# A nanobody against a Halapricum BsuPI domain protein

The target is an intracellular proteinase inhibitor BsuPI domain-containing protein from Halapricum: MATRRSRDMTLDCTLSVEQADGELSITLTATNTGSEPVELTFSDGQTIEAVAEHGSQEIWRYSEGRMFTQALRTERLAPDERLVESVTWSQPPAGGYDVRAWLCANGVDCGATAAVSP

The starting nanobody: QVQLVESGGGLVQAGGSLRLSCTASGYPFSIAAMAWYRQAPGKERELVAAITSSGITNYADSVKGRFTISRDNTKNTVSLQMDSLKPEDTAVYYCNAAYDLPELFKRLDFWGQGTQVTVSS

Predicted structure:
């Protein structure tokens, strides 16, 4: 019974990966499929995280070596609104990988995986 | 269950020093990024200082050279040494922890209840 959850607040996350020019473009789309606005709180400028795994080993992480704006911020998604964020994996080694990506919003379960073979 | 407990706040005269401490429990401390934020009355909560799980630090411009963040993974504590305090530093200071659960597609972000710092002129 969903009467105590945020009342029709539902996030649906999908992941797409496109390869072009020696890069993988990893796009996470979060859609508010509920009937109420959703507020997403982020502790810094990082909106999504993405990792690539070979077998069970993490071999790449988007945030590694990057700096983000260190400001608390809130994003509001009205019903049917989407938050779309892309990151790139430059010159990925050839091979089979699982890419995972998720929202960096506090406490929110929204992410997906995709198999890729660059 | 995650708990973040701040201590070390108080009243101090301008030019003085305070050391804030945050003791953490209920999560793998060594994998989390830790930070101090502050919020003055009528203003938005703002970052003061952050330290990554590997020890890389970052500071707001307004506190660089005066504040030092550090962590002790053996005591599960993060500290903020605040020197050369100014009335503008008056705020509630909050401890923050963040870490990822990739298998659950989520980032967890936890806050303490805050400790008051008041700097009198």
């Amino acid at each position: 019974m969903a009467t105590r959850r945020s009342r029709d607040m539902t996030l649906d996350c999908t992941l797409s990966v496109e390869q072009a020019d020696g890069e993988l473009s990893i796009t996470l789309t979060a859609t508010n499929t509920g009937s109420e606005p959703v507020e997403l709180t982020f502790s810094d400028g990082q909106t999504i995280e993405a990792v690539a795994e070979h077998g069970s080993q993490e071999i790449w992480r988007y945030s590694e070596g990057r700096m983000f704006t260190q400001a608390l911020r809130t994003e509001r998604l009205a019903p049917d609104e989407r938050l779309v964020e892309s990151v790139t994996w430059s010159q990925p080694p050839a091979g089979g990988y699982d890419v995972r990506a998720w929202l960096c919003a506090n406490g929110v379960d929204c992410g997906a995986t995709a198999a890729v073979s660059p | 269950q995650v708990q973040l407990v701040e201590s070390g706040g108080g009243l101090v005269q301008a030019g003085g020093s305070l050391r804030l401490s945050c003791t953490a429990s209920g999560y793998p401390f060594s994998i989390a990024a830790m930070a101090w934020y502050r919020q003055a009355p009528g203003k938005e909560r703002e970052l003061v200082a952050a330290i990554t799980s590997s020890g890389i630090t970052n500071y707001a411009d307004s506190v660089k050279g005066r504040f030092t963040i550090s962590r002790d993974n053996t005591k599960n504590t993060v500290s903020l040494q605040m020197d050369s305090l100014k009335p503008e530093d008056t705020a509630v200071y909050y401890c923050n922890a963040a870490y990822d659960l990739p298998e659950l597609f989520k980032r967890l972000d936890f806050w303490g209840q805050g400790t008051q710092v008041t700097v009198s002129s």

The site combines target strands bearing Glu49, Arg61 and Trp102 with loops around Ser43, Met67 and Asn106. The binder's CDR3 loop makes most of the starting contacts, assisted by CDR2 and the framework.

A structure prediction model supplies all structures and binding outcomes here; none is measured. Numbering is sequential along each chain, not an antibody scheme. Residues below are the binder's unless marked as the target's. Each trial mutates the template, the best design so far.

## CDR3 and the target's strands

Problem 1. What do F105K and K106L do in CDR3?

Solution. They are predicted to diminish binding sharply. In the template, Phe105 lies against target Arg100 and Gly111 to Thr113, while Lys106 forms a salt bridge with target Asp109. The variant cannot be placed reliably, perhaps because a charge replaces a well-seated ring.

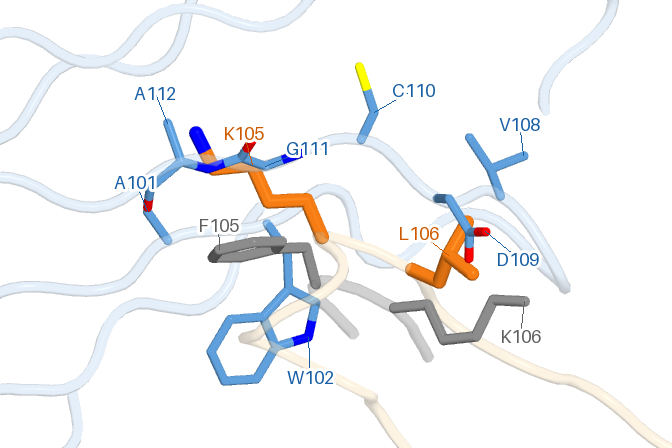
F105K and K106L overlaid on the template's pose near target Trp102 and Asp109, with old side chains gray, new ones orange and target residues blue. Dashes in these pictures mark polar contacts in a single prediction; a bond that most other predictions lack is treated as absent in the text.

Problem 2. How do the CDR3 mutations P102A, F105W and L108R fare?

Solution. Predicted binding is greatly diminished, and no dependable complex emerges. Alanine may cover target Trp102 less well than Pro102, and tryptophan may crowd Phe105's site. Leu108 only grazes the target in the template.

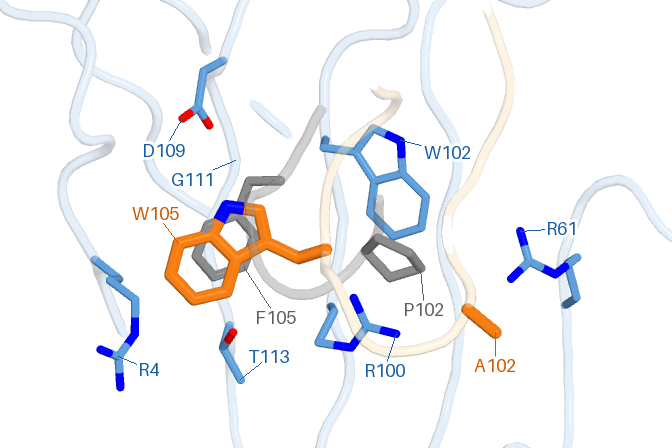
F105W and P102A near target Arg100 and Trp102.

Problem 3. What follows from D100L, P102V and K106N in CDR3?

Solution. They are predicted to diminish binding severely, leaving the docking uncertain. The charges that pair Asp100 with target Arg61 and Lys106 with target Asp109 disappear, though losing proline could also be responsible.

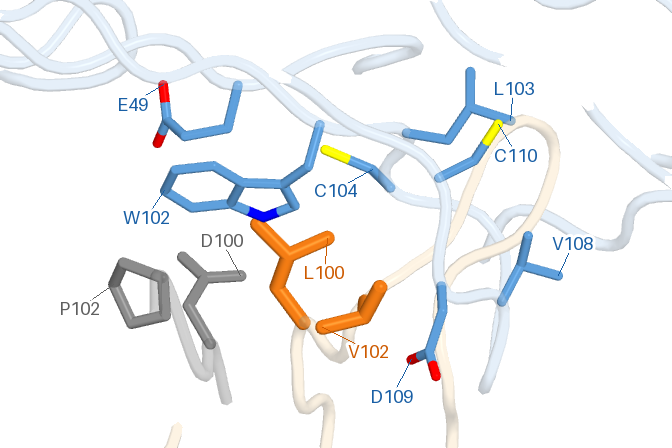
D100L and P102V overlaid on the template's pose near target Glu49 and Trp102.

Problem 4. What about E103I and D109T in the same loop?

Solution. The pair is predicted to boost binding and joins the template. Thr109 gives up aspartate's hydrogen bond to target Ser43 but adds one to target Asn106. Position 103 merely brushes target Arg100 before and after. The new bond or the reduced negative charge may help.

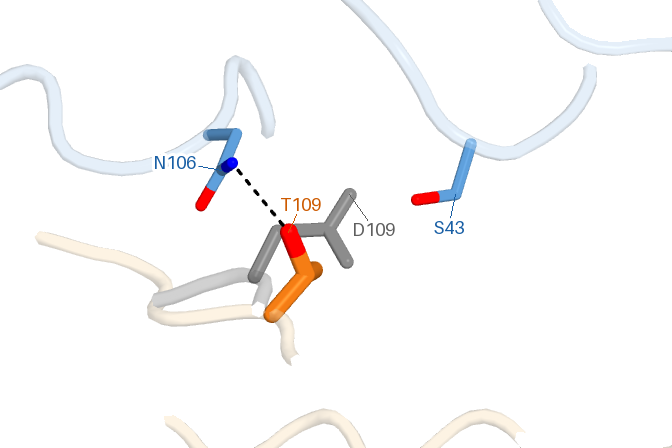
D109T beside target Ser43 and Asn106.

## CDR2 and the middle of CDR3

Problem 5. How does N58F in CDR2 affect binding?

Solution. It is predicted to diminish binding. Both asparagine and phenylalanine rest against target Met67, so the contacts do not explain the loss.

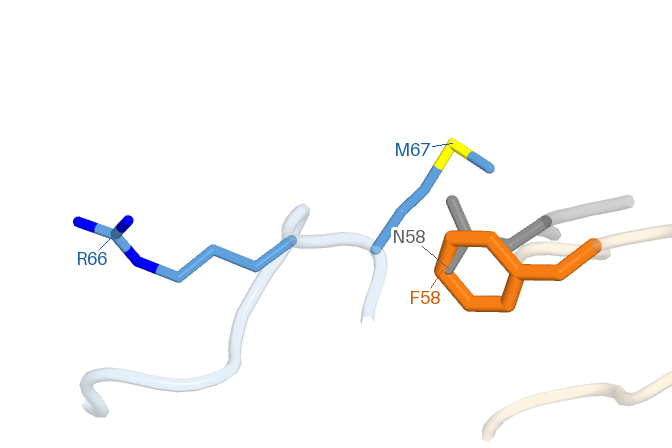
N58F beside target Arg66 and Met67.

Problem 6. What comes of the hydrophobic CDR3 swaps L104I, F105L and L108F?

Solution. Modelled binding is diminished. Leu105 occupies the ring's site but lacks its backbone hydrogen bond to target Cys110, and Arg107 loses its own to target Gly107. Positions 104 and 108 make little contact in either design. The swaps together may pull the loop out of alignment.

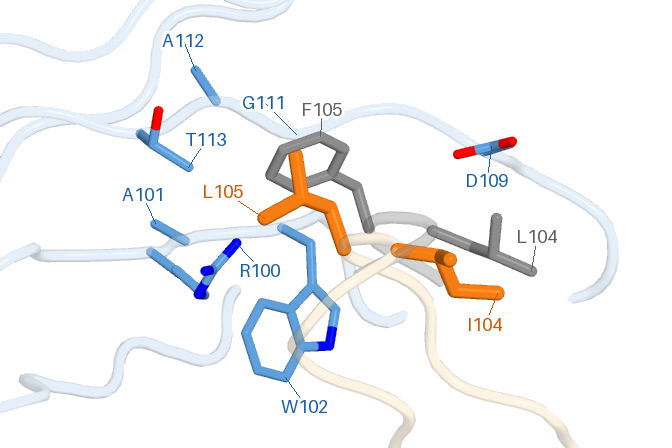
F105L and L104I near target Trp102, Asp109 and Gly111.

Problem 7. How does CDR3 respond to P102W and F105R?

Solution. These are predicted to diminish binding heavily, with no trustworthy placement. Extra bulk beside target Trp102 could clash, and Arg105 could repel target Arg100.

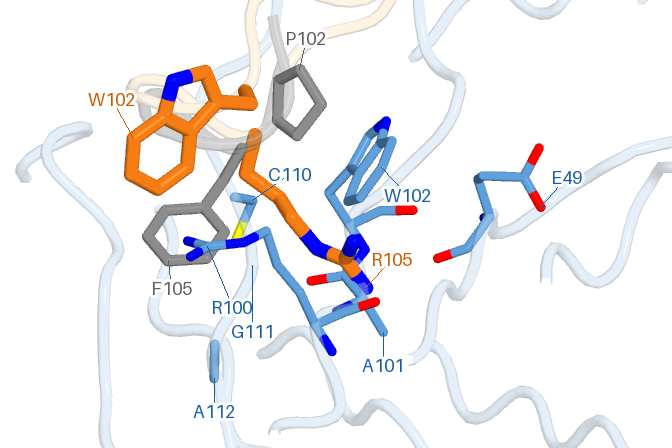
F105R and P102W overlaid on the template's pose near target Arg100 and Trp102.

Problem 8. What do S54P and Y59D do in CDR2?

Solution. They diminish predicted binding. Proline lacks the hydroxyl of Ser54, and the hydrogen bond to target Glu64 disappears, as does Tyr59's light contact with target Met67. A new contact between Leu47 and target Gln70 apparently does not compensate.

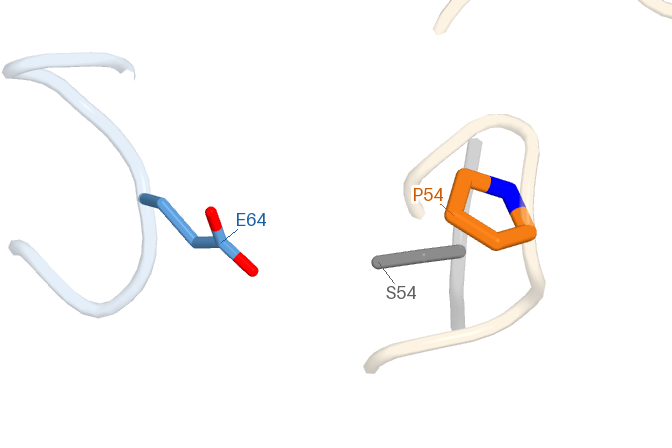
S54P beside target Glu64.

Problem 9. What if Y59K in CDR2 accompanies P102V and L104T in CDR3?

Solution. Computed binding is much diminished, and the complex is uncertain. Tyr59 and Leu104 are peripheral, making the loss of Pro102 against target Trp102 a plausible but unproven cause.

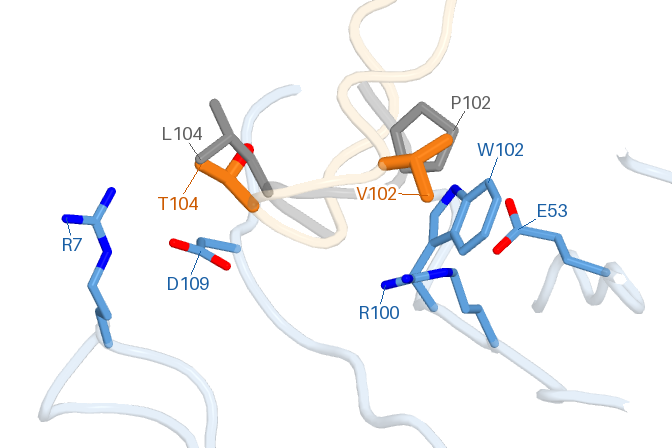
P102V and L104T near target Trp102 and Asp109.

## CDR3 from base to tip

Problem 10. What does A98K do at the base of CDR3?

Solution. It is predicted to boost binding and is carried forward. Ala98 has no lasting target contact, whereas the long, positive lysine forms a salt bridge with target Asp44. Framework Tyr37 gains a hydrogen bond to that aspartate, and Trp111 now meets target Ser43, suggesting that the charge pair settles the surrounding interface.

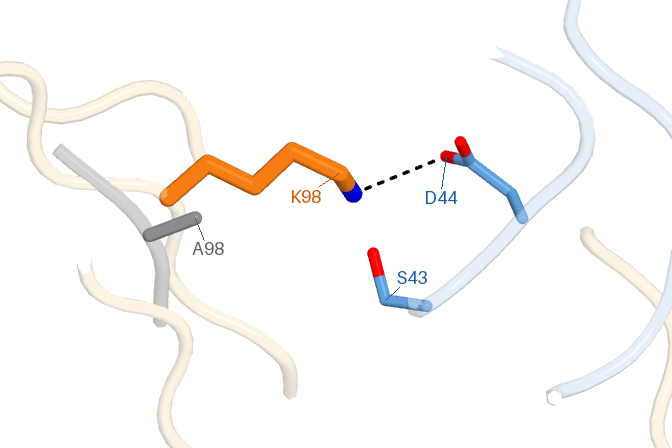
A98K beside target Ser43 and Asp44.

Problem 11. What is the effect of P102L alone?

Solution. This mutation is predicted to diminish binding sharply. Leucine still meets target Trp102, but Phe105 loses target Thr113 and Lys106 loses its salt bridge to target Asp109. Proline's rigid backbone probably holds these neighbours in position.

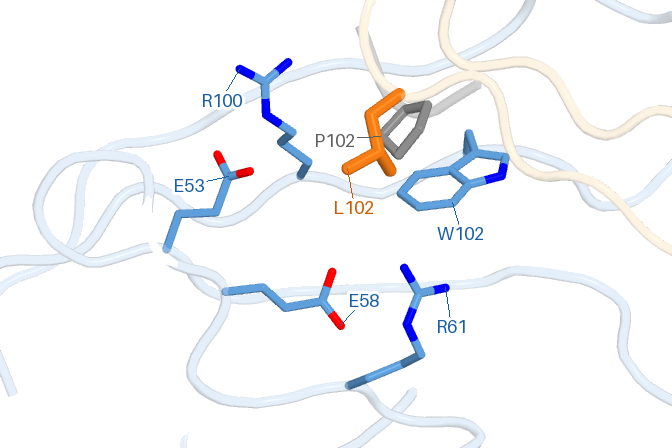
P102L near target Arg61, Arg100 and Trp102.

Problem 12. What is the effect of K106I alone?

Solution. Predicted binding is essentially unchanged, and the template keeps lysine. Isoleucine still touches target Gly107 and Asp109 without a salt bridge, so that charge pair appears dispensable.

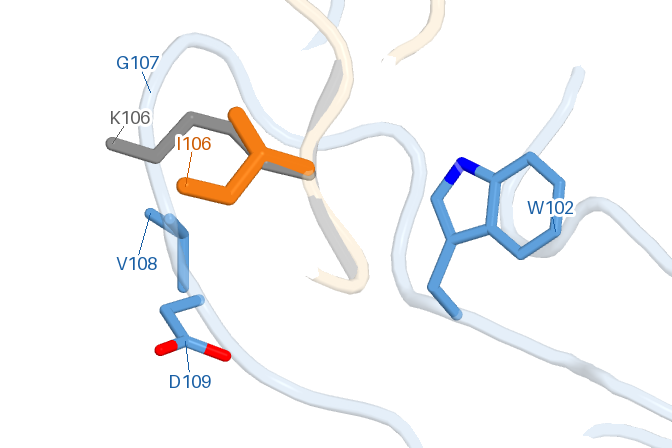
K106I beside target Gly107, Val108 and Asp109.

Problem 13. How do T52V in CDR2 and I103L and F105V in CDR3 fare?

Solution. They greatly diminish modelled binding, and no reliable arrangement results. Thr52 and Ile103 only skim the target, so suspicion falls on Val105, which is probably too short to span the ring's broad site.

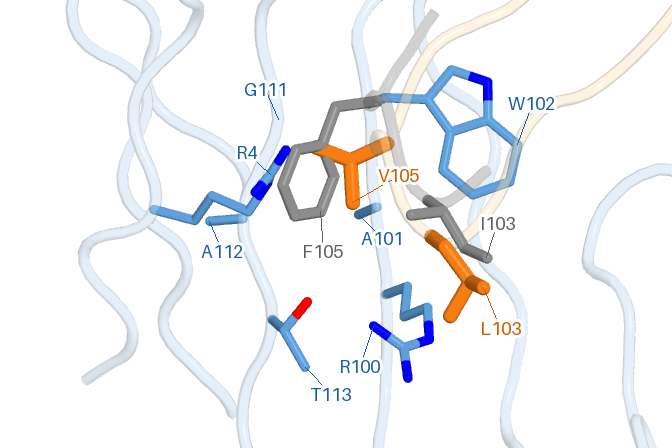
F105V and I103L near target Arg4, Arg100 and Thr113.

Problem 14. What follows from N96F, L104K and T109I along CDR3?

Solution. They are predicted to diminish binding severely. Phe96 and Ile109 both press against target Ser43, while Lys104 stays marginal. Tyr37 loses its bond to target Asp44, and Phe105 loses target Arg4 and Thr113. Added bulk at the base may shift the whole loop.

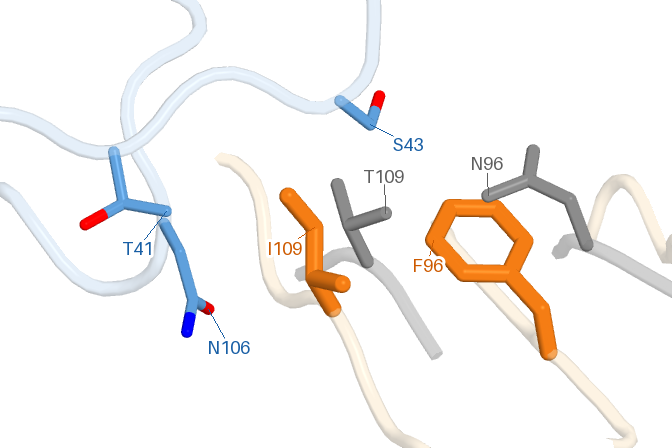
T109I and N96F near target Ser43 and Asn106.

Problem 15. What about F105W with T109G?

Solution. Predicted binding is strongly diminished. Both positions keep their backbone hydrogen bonds, but Trp105 loses target Arg4, Arg100 and Thr113, and Gly109 has no side chain to lay against target Asn106. Backbone bonds alone seem insufficient.

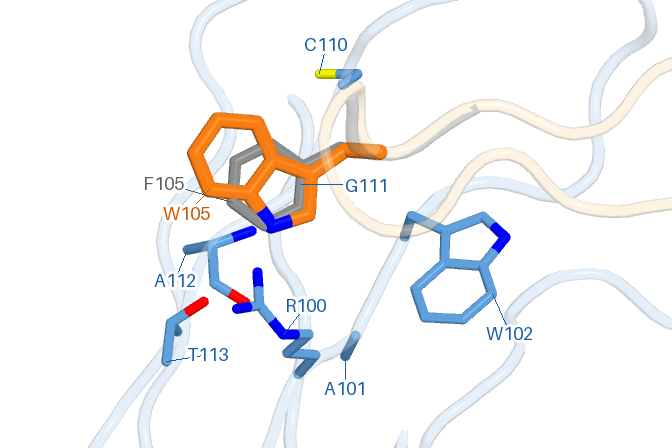
F105W near target Trp102, Cys110 and Gly111.

Problem 16. What happens with S54D in CDR2 plus F105L and R107K in CDR3?

Solution. The set is predicted to diminish binding heavily, with no credible docking. Arg107 hydrogen-bonds to target Gln46 and pairs with target Glu49, a network that lysine may not reproduce. Phe105's ring is also gone, and Asp54 could repel target Glu64.

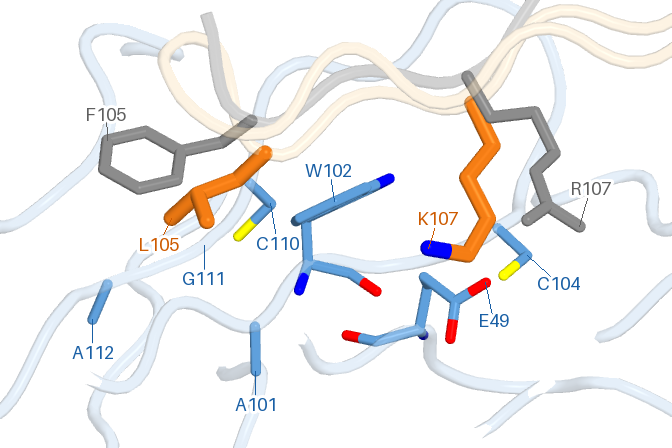
F105L and R107K overlaid on the template's pose near target Glu49, Trp102 and Cys104.

Problem 17. How do S54Y in CDR2 and D100G and L108W in CDR3 perform?

Solution. Computed binding is greatly diminished, and the binder's position is unresolved. Glycine removes the salt bridge to target Arg61 and may loosen the loop, while the new aromatics could crowd lightly touching positions.

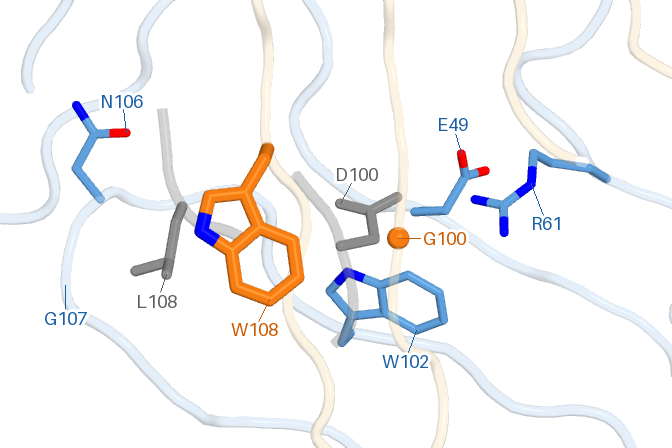
D100G and L108W near target Arg61, Trp102 and Asn106.

## CDR2 and the target loop around Glu64

Problem 18. What do T52K, I56R and N58F do together?

Solution. They are predicted to boost binding and enter the template. Where Thr52 only grazes target Glu64, Lys52 hydrogen-bonds to the backbone of target Ser63 and Arg66. Phe58 adds target Arg66 to that position's contacts, although Arg56 touches target Glu64 less than isoleucine does. Framework Leu47 gains a backbone bond with target Thr69, while Tyr37 loses its bond to target Asp44. Since N58F alone is unfavorable in an earlier template, its partners may either change its fit or outweigh its cost.

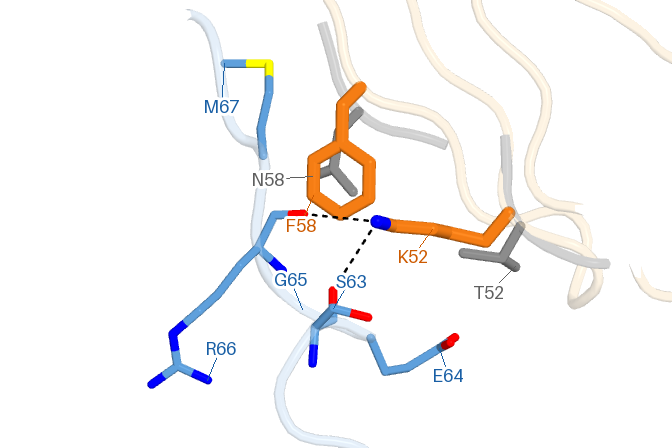
N58F and T52K along target Ser63 to Met67.

Problem 19. What comes of S54V and F58L?

Solution. They diminish predicted binding. Val54 cannot make serine's hydrogen bond to target Glu64, Leu58 only brushes target Gly65 to Met67, and Lys52 loses its bond to target Arg66. A new salt bridge from Arg56 to target Glu64 apparently cannot offset the looser fit.

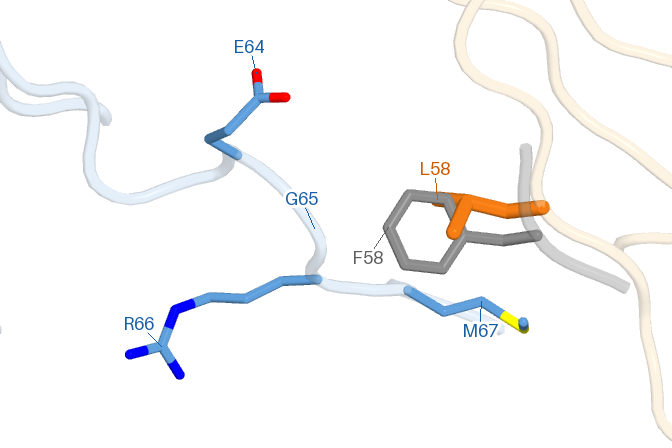
F58L beside target Gly65, Arg66 and Met67.

## The whole interface

The best design, from trial 18, carries T52K, I56R, N58F, A98K, E103I and D109T. Its interface is modelled with confidence, and it is predicted to bind far better than the start.

Its sequence: QVQLVESGGGLVQAGGSLRLSCTASGYPFSIAAMAWYRQAPGKERELVAAIKSSGRTFYADSVKGRFTISRDNTKNTVSLQMDSLKPEDTAVYYCNAKYDLPILFKRLTFWGQGTQVTVSS

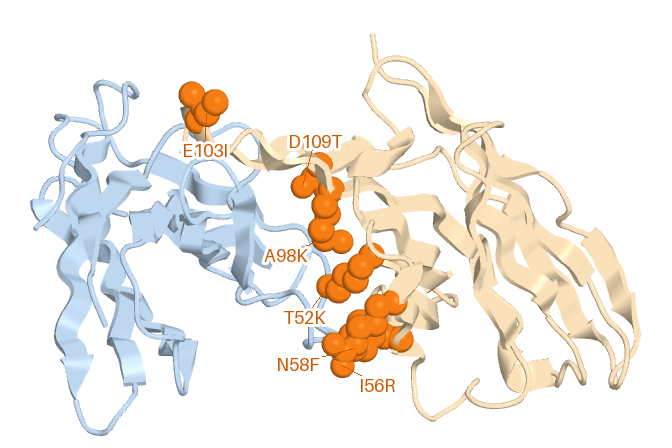
The final complex, with the target pale blue, the binder pale orange and side chains that differ from the start as orange spheres.

The predictions favor a CDR3 with rigid Pro102 against target Trp102 and aromatic Phe105 across target Arg100 and Gly111 to Thr113. They also favor complementary charges: Lys98 for target Asp44, Asp100 for target Arg61 and Arg107 for target Glu49. Of these positions, only 98 and 102 are tested singly. A small polar residue at 109 appears to suit target Asn106, while position 106 tolerates isoleucine.

In CDR2, the favored combination has lysine at 52 reaching the target backbone, serine at 54 bonding to target Glu64, and a ring at 58, accompanied by Arg56. The predictions argue against introducing that ring alone, replacing Pro102, resizing or charging position 105, and crowding target Ser43 with bulky hydrophobic side chains.